Client: What is the target, and where does the binder sit?

Consultant: It is a DUF3304 domain-containing protein from Xanthomonadaceae. The site spans its N-terminal strand, a patch of aromatic and aliphatic side chains flanked by basic residues, and a strand near its C-terminus.

Client: The target sequence is: MKIIDNLFRRKEPKEPWPLRFDSYSFGVHCCNTLKCSVIFDRYQHSIYLDRPSGEPRPPKNWSASFGSTEAFETRGFPSPVDIKWTALDGIERETEIDLETVFPGHEILHNVPRESVDEYWATHMKHHARIYLEINDRTINIYIKARVPTNIIEDPIGCPVKIISHRDMLLAWTRTYQGE

The starting minibinder, of 94 residues, is: GIRIEVYADEFDETAQEAVEMAAVFFFKFHPEVHEREKSRLTVILKEFDGFYLVRVEADDGNVEYFRVKLDENGEVAEIERISREEFEELEAEN

Modelled complex:
Amino acid sequence: MKIIDNLFRRKEPKEPWPLRFDSYSFGVHCCNTLKCSVIFDRYQHSIYLDRPSGEPRPPKNWSASFGSTEAFETRGFPSPVDIKWTALDGIERETEIDLETVFPGHEILHNVPRESVDEYWATHMKHHARIYLEINDRTINIYIKARVPTNIIEDPIGCPVKIISHRDMLLAWTRTYQGE
Amino acid sequence: GIRIEVYADEFDETAQEAVEMAAVFFFKFHPEVHEREKSRLTVILKEFDGFYLVRVEADDGNVEYFRVKLDENGEVAEIERISREEFEELEAEN
Repeated sequence: MKIIDNLFRRKEPKEPWPLRFDSYSFGVHCCNTLKCSVIFDRYQHSIYLDRPSGEPRPPKNWSASFGSTEAFETRGFPSPVDIKWTALDGIERETEIDLETVFPGHEILHNVPRESVDEYWATHMKHHARIYLEINDRTINIYIKARVPTNIIEDPIGCPVKIISHRDMLLAWTRTYQGE
Repeated sequence: GIRIEVYADEFDETAQEAVEMAAVFFFKFHPEVHEREKSRLTVILKEFDGFYLVRVEADDGNVEYFRVKLDENGEVAEIERISREEFEELEAEN
């Protein structure tokens, strides 16, 4: 038996637009690095502290290579993301990324037209986003993926039959650091 | 608040997403359950190749059955409400 206590219902209905996440998970993938360290919320998220990360995962399984940490709705972003890495050029780099700046107001990036988004879900339920950090050689990318249900599809008689769930993975932030 | 008790053989992130989508669909059919100050759902989730079967029962006795299809990447893509009879047929056939 498993219990899901992360509340689906918002305490008070909110103006739904733009869509915002109430909670998130955070995952990291390192590739094309000689060393890589990622500290967020006081934890190390990289397994490549003392070894090369290797080539990127194939696109089909790419999102499965990220880890995750669930945040509660009242927490926001507890710290900057502290990244220290050595790209393939052998140059050690470090940076801090403020996720609040990347996701101002915790806005969900998505490709679902507003009129297609299920209004009941948008207004009354909590929204969760998956935030993915990729360090790839000299480039750092941050992606967001969130489940966005559409309006119920009905059969010809008007009986509700299905919901299509959209979960596009969209680039929210990118920076390429200069070589040499 | 809302509490969901899940009975499943394996409960990974994809299974959790399937349960959450089933709850979304359930509350659209039963908004009165969602509107209550406290609601409890009991969920039975069964995993098959490419889909889940999900039974959602609320504490007021409302029950719905769902098939949750996965896409080619193994992620939740579609949820369909099905009858109890279809749920039992799919369960028996798989």

Consultant: All structures and binding effects here are computed, not measured.

Client: How does E80R fare?

Consultant: It is predicted to be harmless, with no gain, so the start remains the incumbent. Binder strand residue Glu80 only grazes target Val161. Arginine rests against target Cys159 and Val161 and forms a salt bridge with Asp155, yet these extra contacts bring no evident benefit.

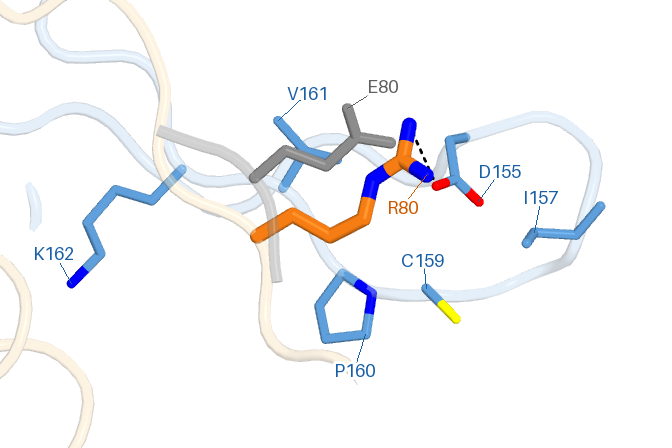
E80R near target Asp155, Cys159 and Val161, with the old side chain gray, the new one orange and target residues blue. In every panel, a dashed line is a polar contact in that particular model; the discussion ignores those that don't recur across predictions.

Client: And E75I?

Consultant: Predicted binding is about the same, so the substitution is dropped. Binder loop residue Glu75 pairs with target Lys145 and Arg167, while isoleucine makes no lasting contact. Those salt bridges seem dispensable.

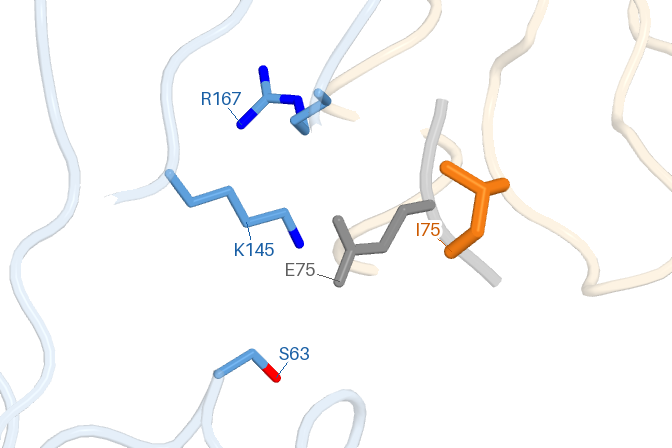
E75I beside target Lys145 and Arg167.

Client: What about F29W/H34A?

Consultant: This candidate is predicted to bind far better and becomes the incumbent. In the binder's second helix, His34 hydrogen-bonds to target Tyr120 and touches His124 and Met125; alanine gives that up. Position 29, in the first helix, has no stable target contact before or after. The contacts don't explain the gain, and neither substitution can be credited alone.

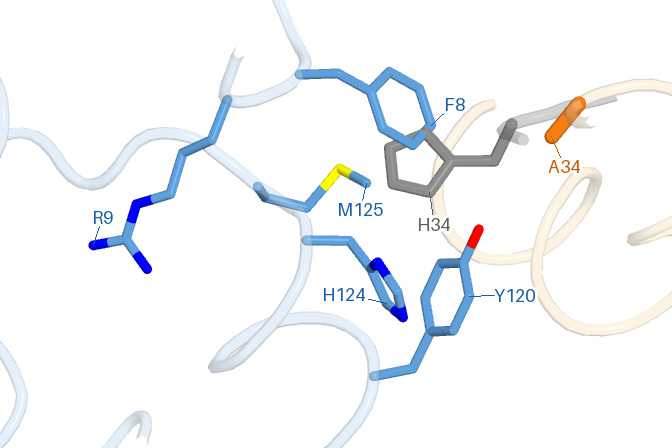
H34A near target Tyr120, His124 and Met125.

Client: R3L/E80L?

Consultant: The pair is predicted to be very harmful and is discarded. Both sit in binder strands. Leu3 touches target Ile3 as arginine does, and Leu80 keeps target Lys162 while adding Pro160. Losing charged side chains may matter, but the cause is unclear.

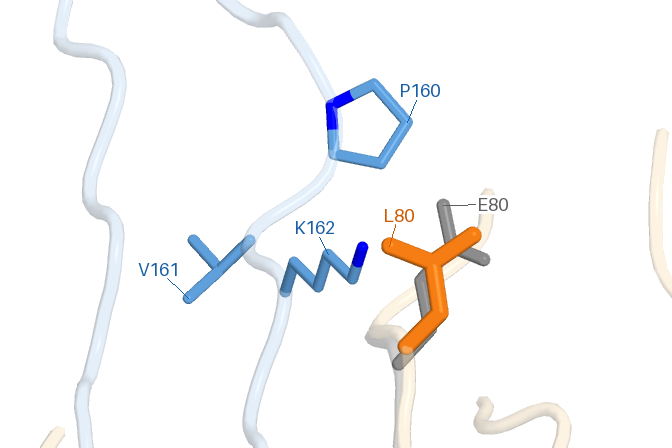
E80L beside target Pro160 and Lys162.

Client: What does F25L do?

Consultant: It is predicted to be helpful and is carried forward. In the binder's first helix, Phe25 lies against target Val161, Lys162 and Ile163; leucine meets Pro160 and Ile163. Binder Trp29 also gains a hydrogen bond to the backbone of target Pro160, suggesting that the smaller side chain lets the helix settle more comfortably.

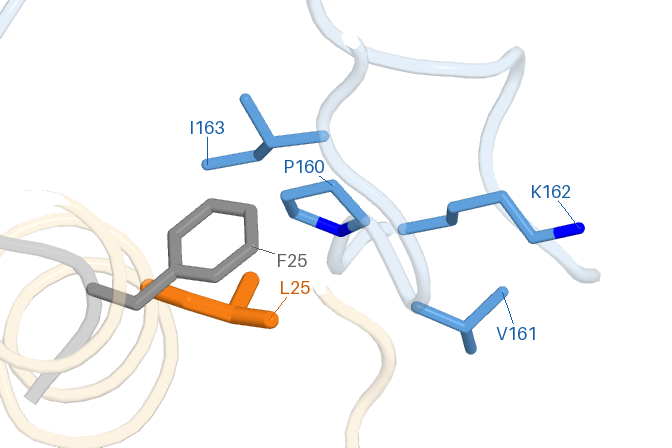
F25L among target Pro160, Val161, Lys162 and Ile163.

Client: And I4E/F11Y?

Consultant: This one is predicted to bind far worse, so the incumbent stands. Binder Ile4 pairs backbone to backbone with target Ile4 and touches Phe8, while binder loop residue Phe11 covers target Lys2 and Ile4. Neither replacement holds a contact, and the binder shifts. Added polarity probably suits this greasy strand edge poorly, though the two effects can't be separated.

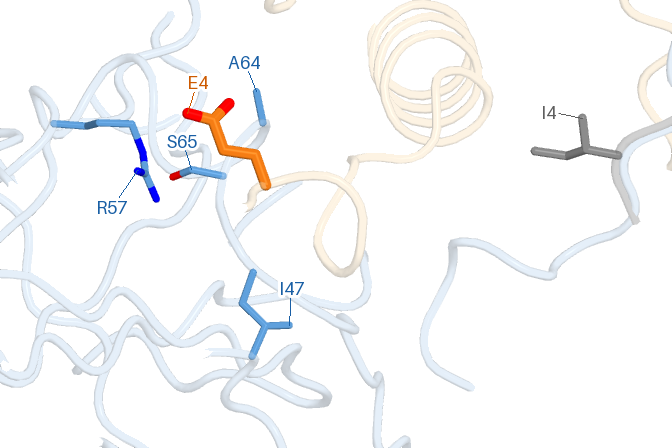
I4E, with the earlier binder overlaid on the new pose, near target Ile47, Arg57, Ala64 and Ser65.

Client: How about V24H/V76P?

Consultant: It is predicted to bind better, and both substitutions stay. Binder Val24 touches target Met125 and Ile163. Histidine keeps those, reaches Trp121 and Pro149, and hydrogen-bonds to Asp118, plausibly filling the pocket while satisfying its polar rim. Binder Pro76 retains valine's backbone hydrogen bond to target Arg167 and may stiffen its own loop. Either could supply the gain.

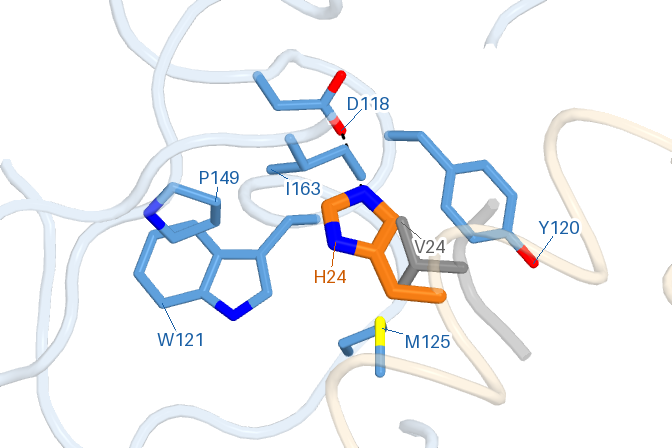
V24H among target Asp118, Trp121, Met125 and Pro149.

Client: Y7L/E17R?

Consultant: Together they are predicted to be strongly harmful, and neither is kept. Binder Tyr7 rests on target Met1, which leucine fails to hold. Binder Glu17 forms salt bridges with target Arg130 and Arg167, whereas arginine merely brushes His128. Charge repulsion is a plausible cause, but the lost aromatic contact may contribute.

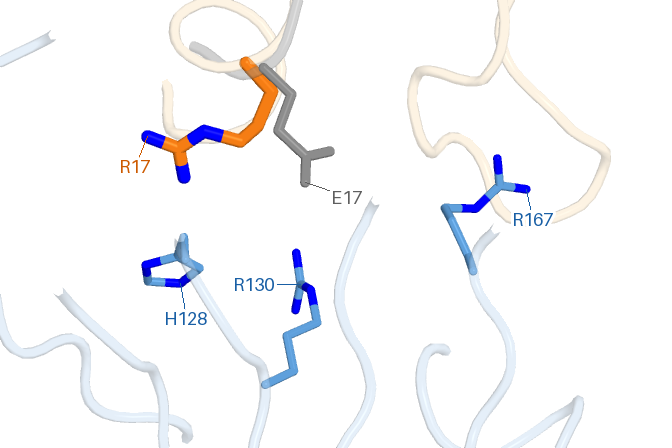
E17R near target His128, Arg130 and Arg167.

Client: What happens with Q16R/A34L?

Consultant: The predicted effect is neutral, leaving the incumbent in place. Binder Gln16 skims target Ile4 and Leu7; arginine leans on Ile4 and hydrogen-bonds to Asn6. Binder Ala34 hardly reaches target Tyr120, while leucine meets both it and Phe8. The added contacts earn nothing apparent.

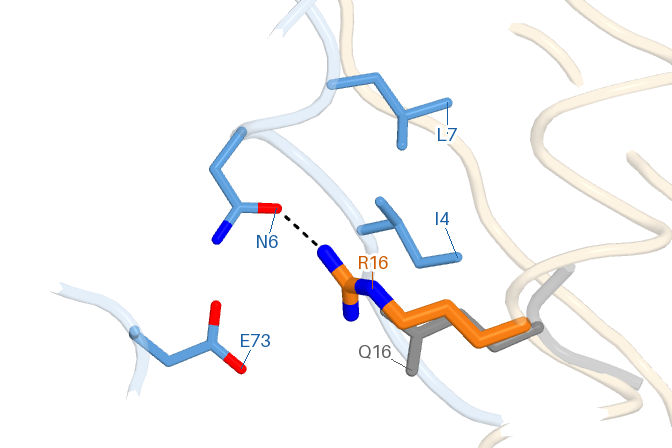
Q16R beside target Ile4, Asn6 and Leu7.

Client: And H24Y/E78Q?

Consultant: This candidate is predicted to bind worse and is set aside. Binder Tyr24 keeps histidine's contacts and adds target Tyr120. On the binder's strand, Gln78 still touches target Lys162 and Ile164 but lacks glutamate's salt bridge to the lysine. That loss, or crowding by the larger ring, could be responsible.

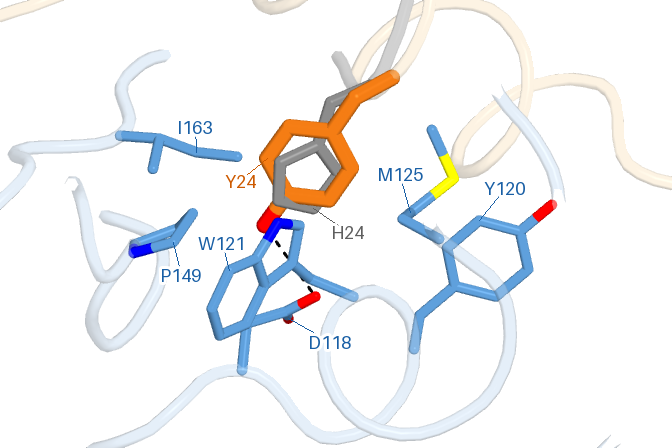
H24Y among target Asp118, Tyr120, Trp121 and Met125.

Client: What about E20R?

Consultant: It is predicted to bind far worse, so glutamate stays. From the binder's first helix, Glu20 lies against target Leu7 and Met125 and pairs with Arg147. Arginine touches target Phe8 instead, the binder moves, and binder Ile4 loses its backbone pairing. Since this substitution comes alone, it suggests that the acid facing target Arg147 helps position the whole binder.

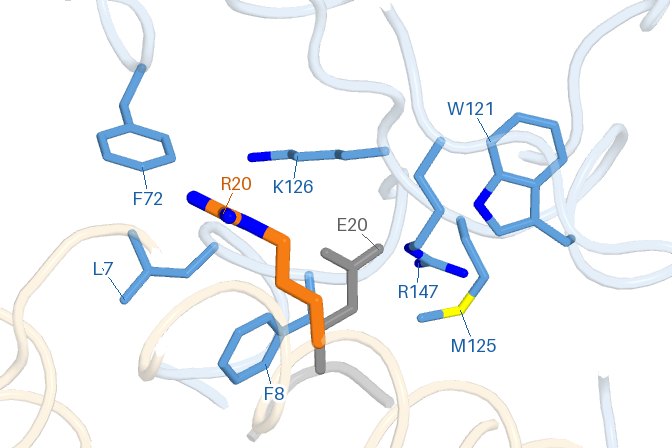
E20R near target Leu7, Phe8, Met125 and Arg147.

Client: P76Y?

Consultant: Predicted binding holds level, and proline remains. The binder loop trades a backbone hydrogen bond to target Arg167 for contact with His166, apparently an even exchange.

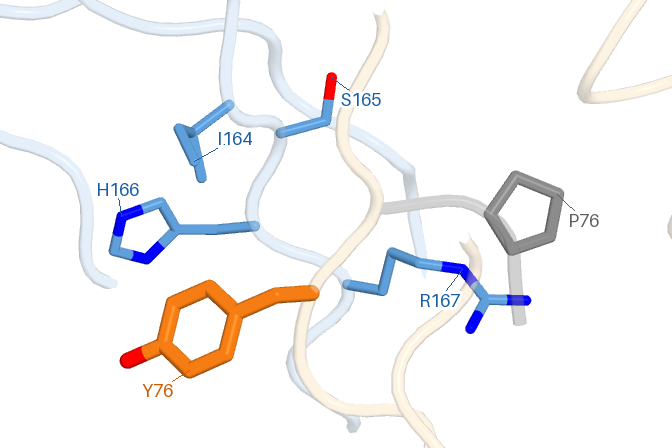
P76Y, with the earlier binder overlaid on the new pose, beside target His166 and Arg167.

Client: How does W29F/N73D do?

Consultant: It is predicted to be harmless but isn't adopted. Binder Phe29 covers target Cys159 and Pro160 as tryptophan does, without the hydrogen bond, so that bond may be optional. Binder position 73 scarcely reaches target Lys60 and Asn61 either way.

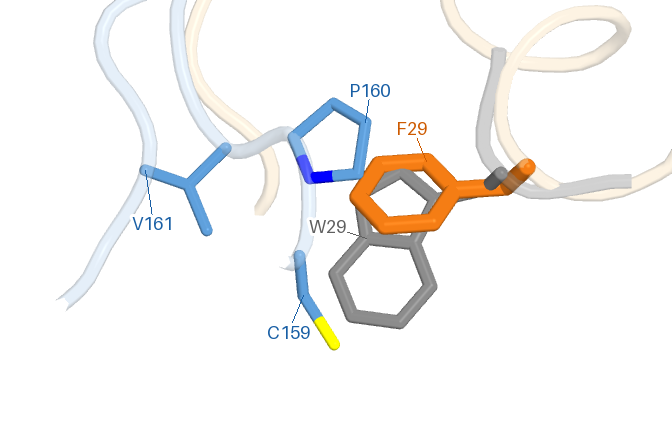
W29F beside target Cys159 and Pro160.

Client: And E75W?

Consultant: It is predicted to bind about equally well, so the incumbent continues. Binder Glu75 now pairs with target Arg130 and Lys145 and touches Arg167; tryptophan lies against both arginines. As with isoleucine earlier, the charge here appears unnecessary.

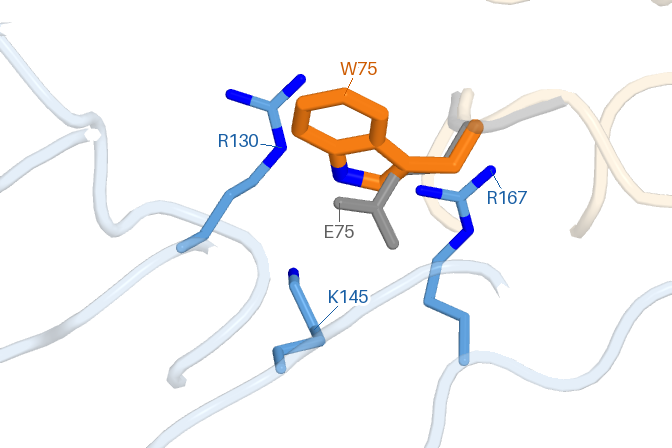
E75W near target Arg130, Lys145 and Arg167.

Client: What about I2M/R81Y?

Consultant: Little change in binding is predicted, and neither is retained. Binder Met2 loses isoleucine's contact with target Phe8. Binder Tyr81 keeps arginine's backbone pairing with target Val161 and also presses against it. The binder shifts and loses pairing at its Ile4, so the contacts don't explain the even result.

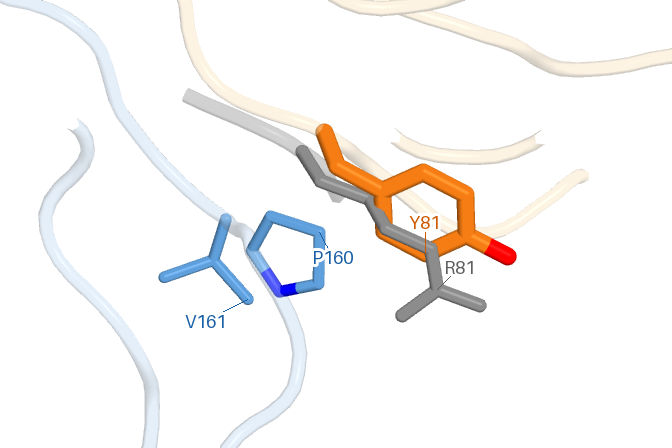
R81Y beside target Pro160 and Val161.

Client: And K28L/I79T?

Consultant: The pair is predicted to be neutral and is left out. Binder Leu28 loses lysine's salt bridge to target Asp118 but still meets Tyr120, Ile152 and Pro160. Binder Thr79 keeps the backbone pairing with target Ile163 without isoleucine's packing. The surviving contacts may be enough.

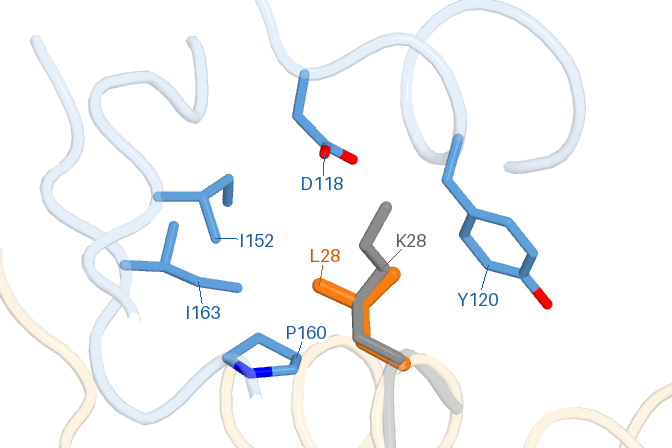
K28L among target Asp118, Tyr120, Ile152 and Pro160.

Client: Which candidate is best overall?

Consultant: The one carrying V24H/F25L/F29W/H34A/V76P, which is predicted to bind far better than the start. Its sequence is: GIRIEVYADEFDETAQEAVEMAAHLFFKWHPEVAEREKSRLTVILKEFDGFYLVRVEADDGNVEYFRVKLDENGEPAEIERISREEFEELEAEN

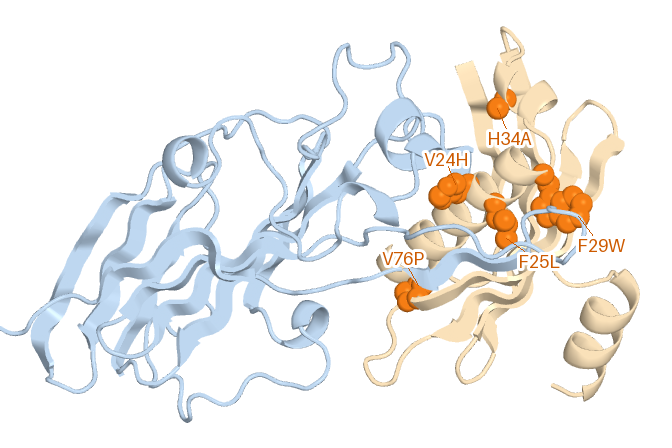
The final complex, with the target pale blue, the binder pale orange and side chains that differ from the start as orange spheres.

Client: So what does this target want from a binder?

Consultant: The predictions favor a helix lying across the site, with a binder strand pairing on either side: one with target Lys2 and Ile4, the other with target Val161, Ile163 and Ser165. At the target's N-terminal strand, they favor retaining binder Ile4, Tyr7 and Phe11, though each is changed only alongside another residue.

On the binder's helix, they favor an acid at 20 facing target Arg147, probably another at 17, and leucine over phenylalanine at 25. His24 with Pro76, and Trp29 with Ala34, are supported as pairs. Binder positions 75 and 76 tolerate quite different side chains.

They disfavor arginine at binder position 20 and, less certainly, arginine at 17, added polarity at 4 and 11, and the combinations R3L/E80L and H24Y/E78Q. Extra contacts alone are a poor guide to better predicted binding.